Our target is peptidoglycan-associated protein: MRADLAGEEEVRSAASVHEPPAIGAPSAQQPAGKESPLKDIFFDFDKSTMRDDAKPNLNEDLQWLNANPTAQITIEGHCDERGTAEYNLGLGERRATAIRDYLVAAGIDARRIKTVSFGKERPFVLGQDEAAWAWNRRAHFVVGGR

Our starting design is a minibinder of 92 residues: GALEQYKKDLKRHRKSLKKAAKKYLPVKSKKLKKAAKKLIKNVDKLDMDELYKKAAKLNFKFWLGYKKTKDPIYNAGADDFFDVAVDVIASR

A model of the two together, with the target as the first chain:
Amino acid sequence: MRADLAGEEEVRSAASVHEPPAIGAPSAQQPAGKESPLKDIFFDFDKSTMRDDAKPNLNEDLQWLNANPTAQITIEGHCDERGTAEYNLGLGERRATAIRDYLVAAGIDARRIKTVSFGKERPFVLGQDEAAWAWNRRAHFVVGGR
Amino acid sequence: GALEQYKKDLKRHRKSLKKAAKKYLPVKSKKLKKAAKKLIKNVDKLDMDELYKKAAKLNFKFWLGYKKTKDPIYNAGADDFFDVAVDVIASR
């Protein structure tokens, strides 16, 4: 009898998550549930620049932030496993900062936004291939004080 | 050197933002038309940070116009202003 232990590995494996959001993918297709009202922003390997396909999710996030003007958020920067922990801590901070700077440029008060980097220490999807790595290269949003 | 590249990028981004603003002057939204006209008048005085802010704000405003009306001209505007914002930050 195998495996009721699969529930204890609810960090998503690459086998249970098909594809990261494609370039241009609609934000409505994001798999995350309603407990995160803000949509993740995904990055290419070793990049902290926003992809062209980030627009729909960034605009959904802006819409939510404008509709909820007292909300505080933390932007978490995340990386895939490749590279050193120290390098990825820096890359995650650059990712979170790039997203914060865009939201501020678009009109969100900077005092509503904190950034933190988890580098590669909190993988969203387990796996050692592009299927997993693409999901882990992200800026993730947490509503409320951190 | 780096100063000459910065001036070249600044001139290019001013031109790109102005072109996008002119392209979308025919939108029916009075508010967005007024914003585009004001931008066209002032764009040659904007620094790199101001160009980024204007492009990011116009992207969002046009996207909201698209959400409200479903008229594709607003989505096309949002795309063009987002592209300007991305291009500006990539040149920094």

The site is built mainly from two helical stretches of the target. One carries Asp52, Lys55, Asn59, Leu62 and Gln63, and the other Tyr102, Ala105 and Ala106. The binder faces them with its third and fourth helices. Both chains have an Asn59, so I'll always say whose I mean.

Every structure here is predicted, and every verdict on binding is inferred from those predictions, with nothing measured. We compare each variant with the current lead, the best design so far.

## Trial 1: Position 79

We begin by changing the binder's aspartate 79 to lysine, and the variant is expected to be a far weaker binder. Asp79, on the fourth helix, forms a salt bridge with the target's Lys55. With lysine there, the binder can no longer be placed reliably. The likely reason is that an attraction has become a repulsion between positive charges. We keep the starting design.

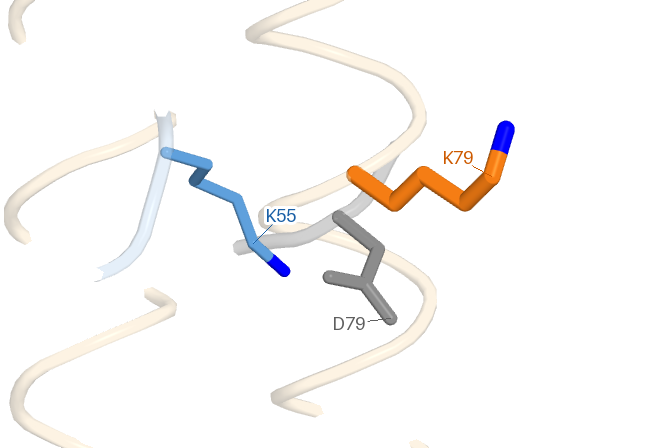
Aspartate 79 to lysine beside target Lys55, with the old side chain in gray, the new one in orange and the target in blue. The close-ups each come from a single predicted structure, whose polar contacts are dashed; the discussion ignores those that don't recur across predictions.

## Trial 2: Position 57

On the third helix, we change lysine 57 to phenylalanine, and the modelled interface deteriorates. The lysine rests against the target's Ala106, whereas the ring only grazes Ala105 and Ala106. Elsewhere, the binder's Phe82 loses contact with target Asp52. A flexible chain may fit this edge of the site more easily than a rigid ring.

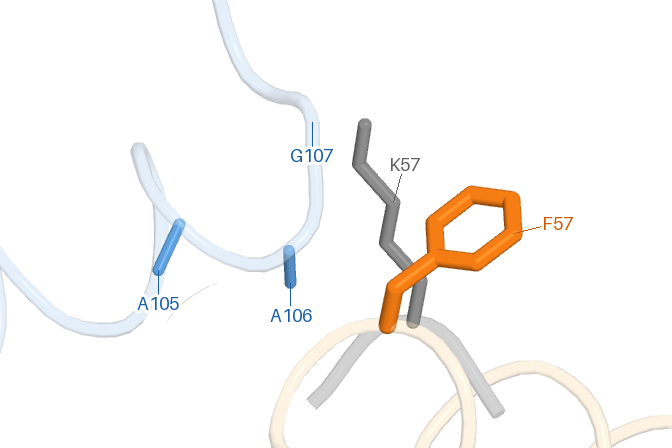
Lysine 57 to phenylalanine, with target Ala105, Ala106 and Gly107.

## Trial 3: Position 60

Changing phenylalanine 60 to isoleucine is predicted to be deleterious. The ring spans the target's Asn59, Leu62 and Gln63, while isoleucine reaches only Leu62. Target Lys55 also switches its salt bridge from the binder's Asp79 to Asp83, and Phe82 parts from target Asp52. Both side chains at 60 are hydrophobic, so the breadth of the ring probably matters.

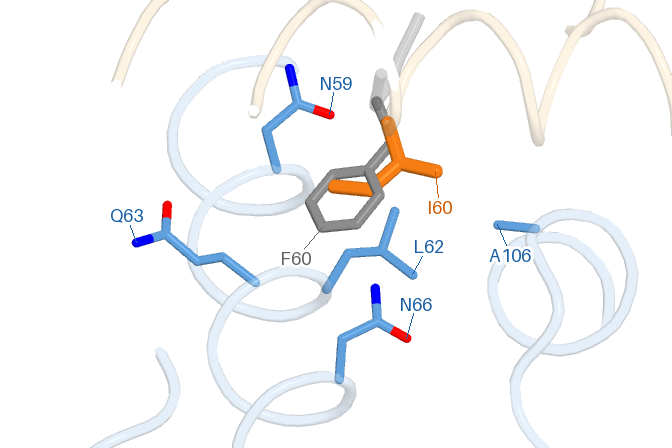
Phenylalanine 60 to isoleucine among target Asn59, Leu62, Gln63, Asn66 and Ala106.

## Trial 4: Positions 78 and 82

Now we have two changes, alanine 78 to threonine and phenylalanine 82 to isoleucine. The modelled interface deteriorates sharply. In the current lead, Ala78 just brushes the target's Lys55, but Phe82 nestles among its Asp52, Lys55, Leu58 and Tyr102. The variant has no dependable bound arrangement. You might suspect the missing ring, though this trial cannot separate the two changes.

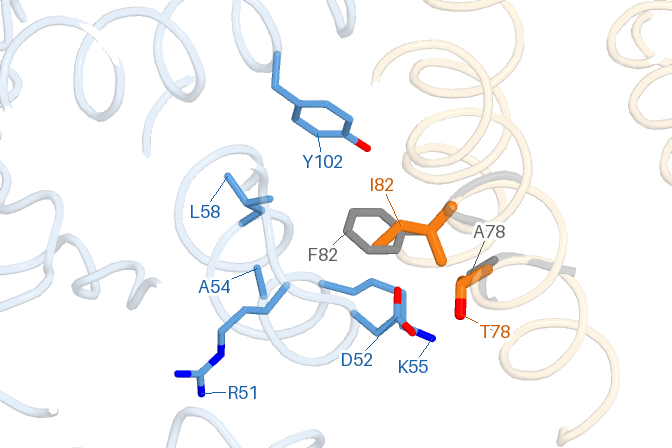
Alanine 78 to threonine and phenylalanine 82 to isoleucine, overlaid on the current lead's pose near target Asp52, Lys55, Leu58 and Tyr102.

## Trial 5: Position 82

With phenylalanine 82 to proline alone, we expect a much weaker binder. The prediction gives no trustworthy placement on the target. Proline removes the aromatic surface that meets target Leu58 and Tyr102, and it lacks the backbone hydrogen that a helix uses for bonding. Lost packing, a disturbed fourth helix or both could be responsible.

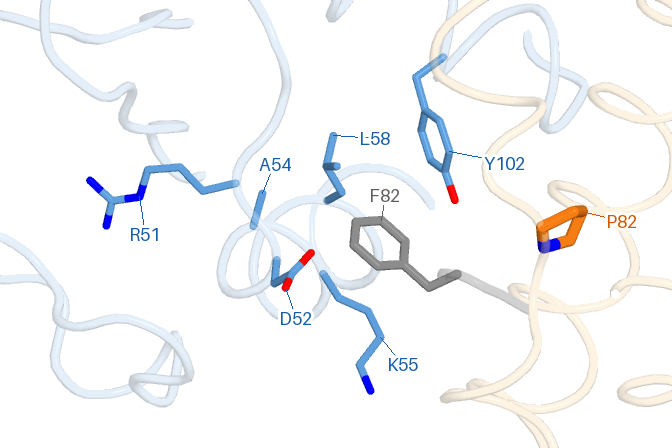
Phenylalanine 82 to proline, overlaid on the current lead's pose near target Asp52, Lys55, Leu58 and Tyr102.

## Trial 6: Position 78

Changing alanine 78 to serine is predicted to be beneficial. Where alanine hardly reaches the target's Lys55, serine lies against it and forms a hydrogen bond. The binder's Asn59 also comes to rest on that lysine, although Leu64 eases away from target Gln63. A small hydroxyl seems to give the lysine another polar partner without crowding it. This variant becomes the current lead.

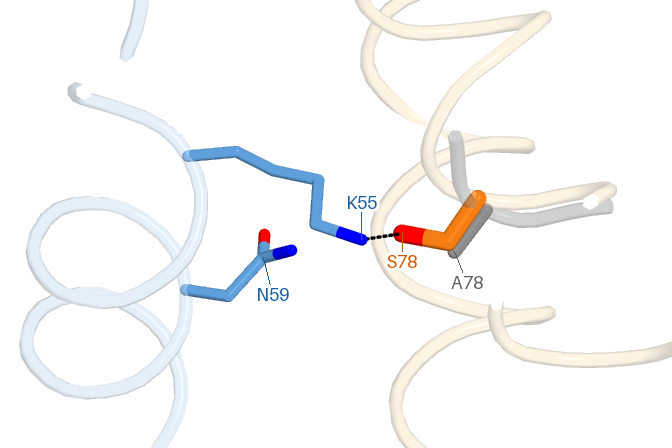
Alanine 78 to serine, with target Lys55 and Asn59.

## Trial 7: Positions 75 and 82

Next come asparagine 75 to glutamate and phenylalanine 82 to threonine, a pair predicted to be strongly deleterious. In the current lead, Asn75 hydrogen-bonds to target Lys55, and Phe82 touches target Ala54 as well as its earlier partners. Glutamate might suit a lysine, but the variant's placement is too uncertain to tell. Losing the ring is a plausible cause, consistent with the other replacements at 82.

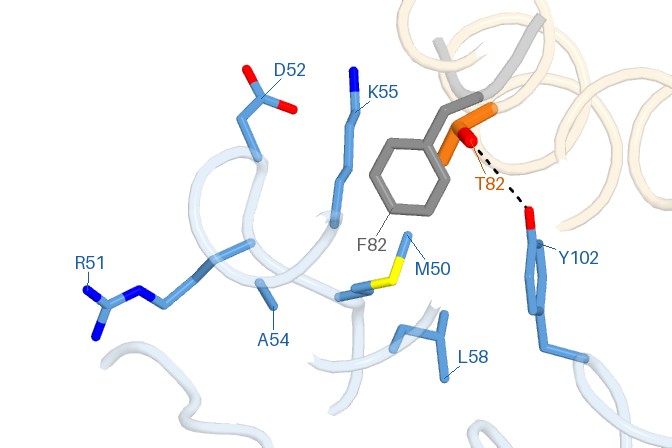
Phenylalanine 82 to threonine, with target Asp52, Ala54, Lys55, Leu58 and Tyr102.

## Trial 8: Positions 67 and 79

Here we combine lysine 67 to arginine with aspartate 79 to arginine, and the result is expected to be a far weaker binder. Beforehand, Lys67 hydrogen-bonds to target Gln63 and Asp79 pairs with target Lys55. Afterward, no convincing complex emerges. A positive charge facing Lys55 recalls the first trial, although we cannot rule out a contribution from position 67.

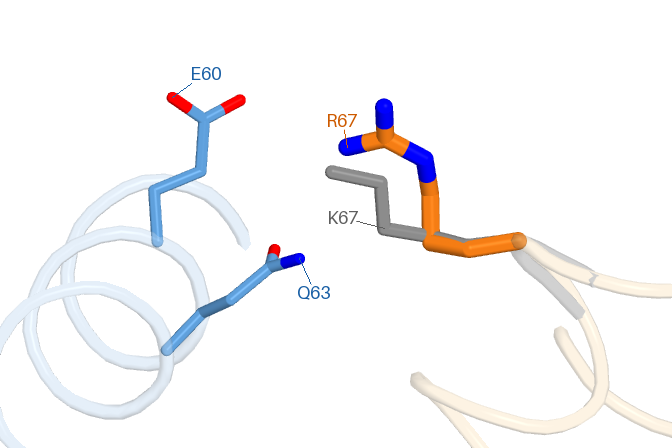
Lysine 67 to arginine, superimposed on the current lead's pose beside target Glu60 and Gln63.

## Trial 9: Position 59

When we change the binder's asparagine 59 to glutamine, the modelled interface deteriorates. Glutamine keeps the hydrogen bonds to the target's Asn59 and Tyr102, but no longer lies against Lys55. Other contacts shift too: the binder's Asn75 loses its hydrogen bond to that lysine, Lys57 leaves target Ala106, and Phe60 trades target Asn59 for Asn66. Accommodating the longer amide appears to unsettle the surrounding fit.

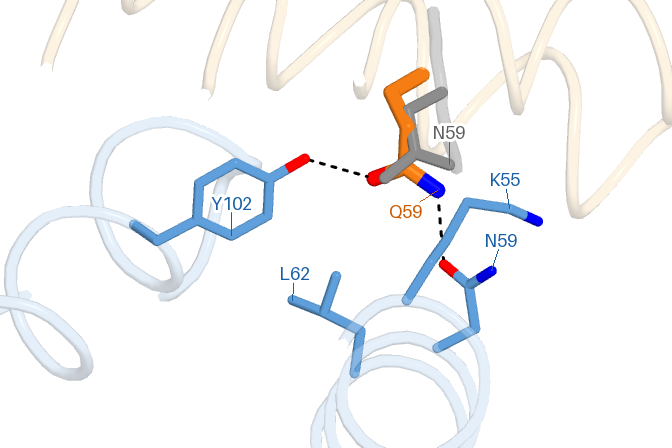
Asparagine 59 to glutamine, with target Lys55, Asn59, Leu62 and Tyr102.

## Trial 10: Position 67

Lysine 67 to leucine is predicted to be neutral. The hydrogen bond to the target's Gln63 disappears, and leucine makes only glancing contact there. That suggests the bond contributes little, perhaps because water can satisfy the same groups. With nothing gained, the current lead keeps its lysine.

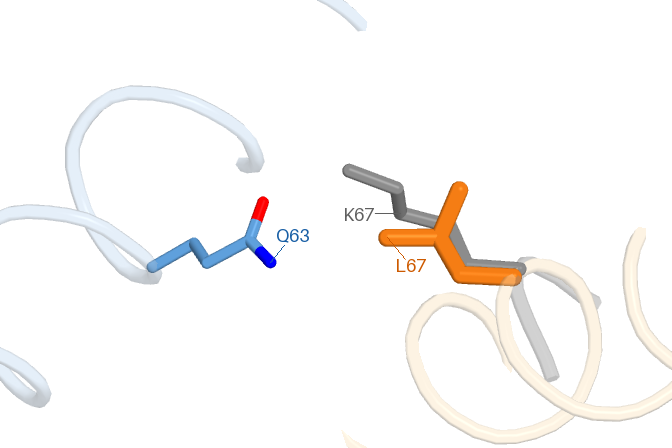
Lysine 67 to leucine beside target Gln63.

## Trial 11: Position 64

We change leucine 64 to tyrosine, and this variant is expected to be a weaker binder. Both side chains merely skim the target's Gln63, so the contacts don't explain the difference. Leucine stays.

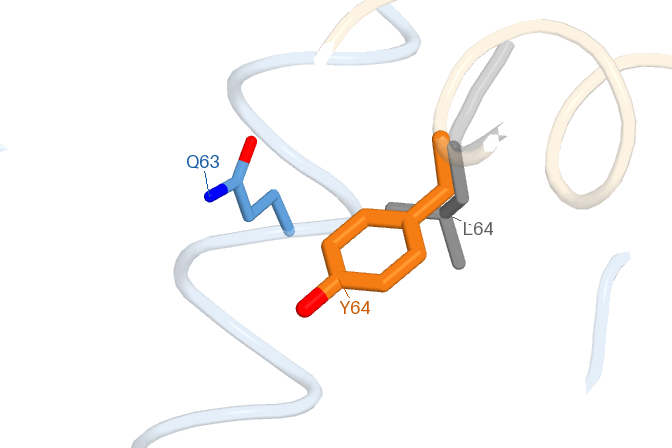
Leucine 64 to tyrosine beside target Gln63.

## Trial 12: Positions 59 and 79

With the binder's asparagine 59 changed to proline and aspartate 79 to tyrosine, the modelled interface deteriorates severely. We remove the amide that bonds to target Asn59 and Tyr102, along with the charge that pairs with target Lys55. Proline may also distort the third helix. No reliable bound structure remains, and we cannot divide the loss between the changes.

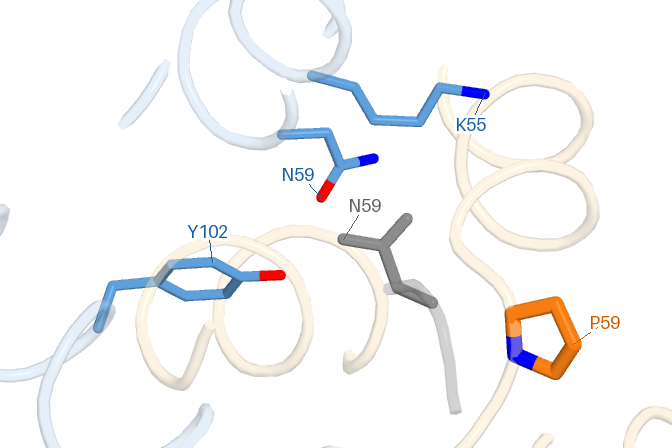
Asparagine 59 to proline, superimposed on the current lead's pose near target Lys55, Asn59 and Tyr102.

## Trial 13: Positions 53 and 57

We pair lysine 53 to methionine with lysine 57 to arginine, and the modelled interface improves. Methionine sits against target Ala105, as the lysine does. Arginine keeps the contact with target Ala106 and adds a hydrogen bond to the backbone of Ala105.

Near a helix end, backbone carbonyls are often free to accept a bond from a long donor like arginine. That is an appealing explanation, but neither change is tested alone. Both pass into the current lead, joining Ser78.

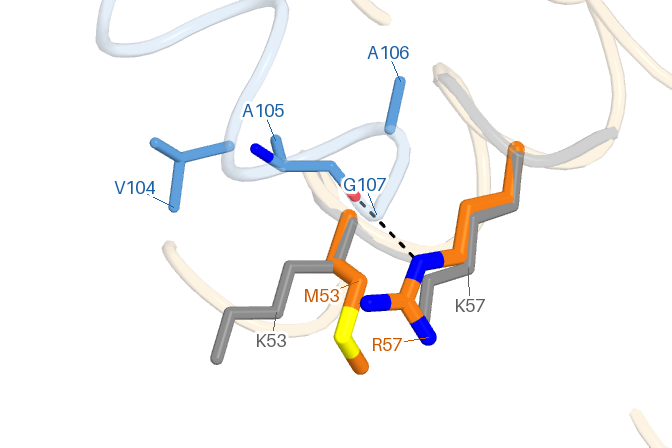
Lysine 53 to methionine and lysine 57 to arginine, with target Val104, Ala105, Ala106 and Gly107.

## Trial 14: Position 59

Changing the binder's asparagine 59 to serine is predicted to be deleterious. Asparagine leans on target Lys55 and hydrogen-bonds to target Asn59 and Tyr102. Serine loses those bonds and scarcely reaches Lys55 or Tyr102. Put this beside the glutamine result, and length seems to matter in both directions: one polar replacement is too long, the other too short.

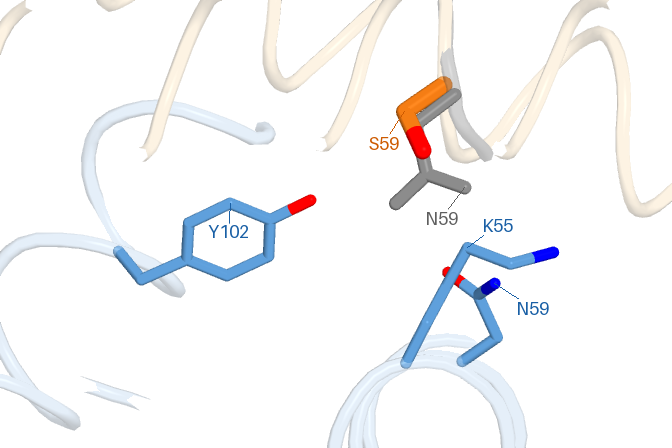
Asparagine 59 to serine, with target Lys55, Asn59 and Tyr102.

## Trial 15: Positions 53 and 83

Take methionine 53 to tyrosine together with aspartate 83 to arginine, and we expect a weaker binder. Tyrosine preserves the contact with target Ala105. Arginine replaces a negative charge close to target Asp52 and forms a salt bridge with it. That looks attractive, so the contacts leave this outcome unexplained. Neither change is kept.

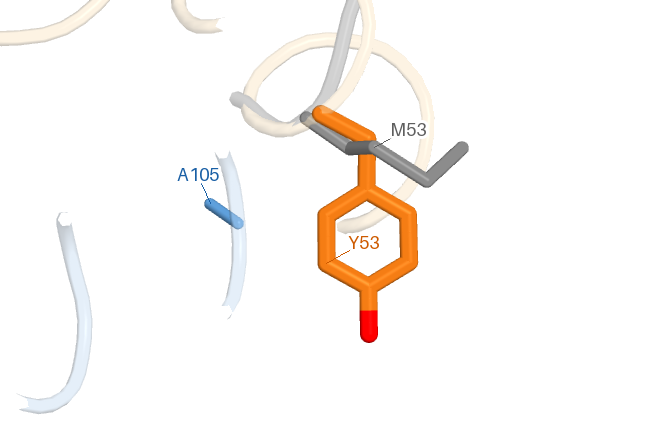
Methionine 53 to tyrosine beside target Ala105.

## Trial 16: Position 52

The binder's tyrosine 52 to leucine gives a variant expected to be a stronger binder. Leucine stays against target Ala105 but gives up the contact with Tyr102. Meanwhile, on the binder's fourth helix, Ala85 meets target Tyr102, Val86 meets target Met50, and Asn75 gains a backbone hydrogen bond with target Lys55. The smaller side chain may let that helix settle closer. We carry this change forward.

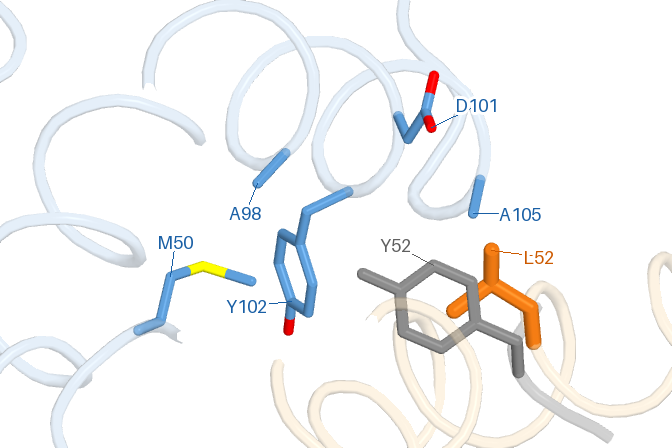
Tyrosine 52 to leucine, with target Met50, Ala98, Asp101, Tyr102 and Ala105.

## The design and the site

The best design of the series combines tyrosine 52 to leucine, lysine 53 to methionine, lysine 57 to arginine and alanine 78 to serine. Its interface is predicted with confidence, and it is expected to be a far stronger binder than the starting design.

Here is its sequence: GALEQYKKDLKRHRKSLKKAAKKYLPVKSKKLKKAAKKLIKNVDKLDMDELLMKAARLNFKFWLGYKKTKDPIYNAGSDDFFDVAVDVIASR

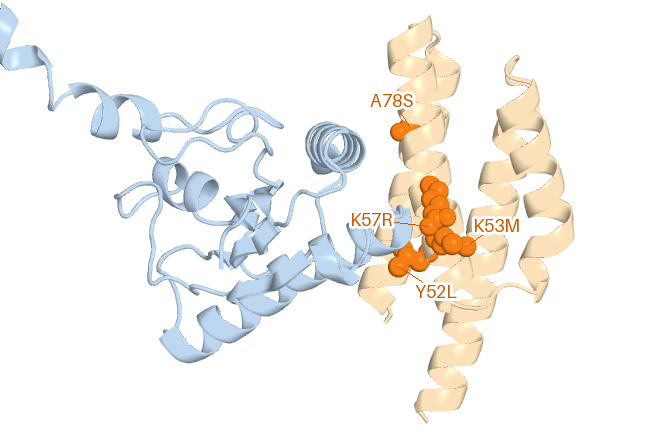
The final complex, with the target in pale blue, the binder in pale orange and the side chains that differ from the start as orange spheres.

So what does this target want? The predictions favor surrounding its Lys55 with complementary binder side chains: a negative charge at 79 and a small hydroxyl at 78, alongside Asn75. They favor broad aromatic rings at binder positions 60 and 82, and an asparagine at 59 to link the target's Asn59 and Tyr102.

Near the target's Ala105 and Ala106, they prefer leucine to tyrosine at binder position 52, and favor methionine at 53 together with arginine at 57. In the final model, the binder's Ile89 also rests on target Ala98, Asp101 and Tyr102, and Arg92 forms a salt bridge with that aspartate, though no trial tests either. Binder position 67 tolerates leucine.

The predictions argue against a positive charge at binder position 79, giving up either central ring, resizing Asn59, placing proline in the contacting helices, or adding an aromatic ring at 57 or 64. Above all, they favor a good fit across the whole interface, which a new salt bridge does not guarantee.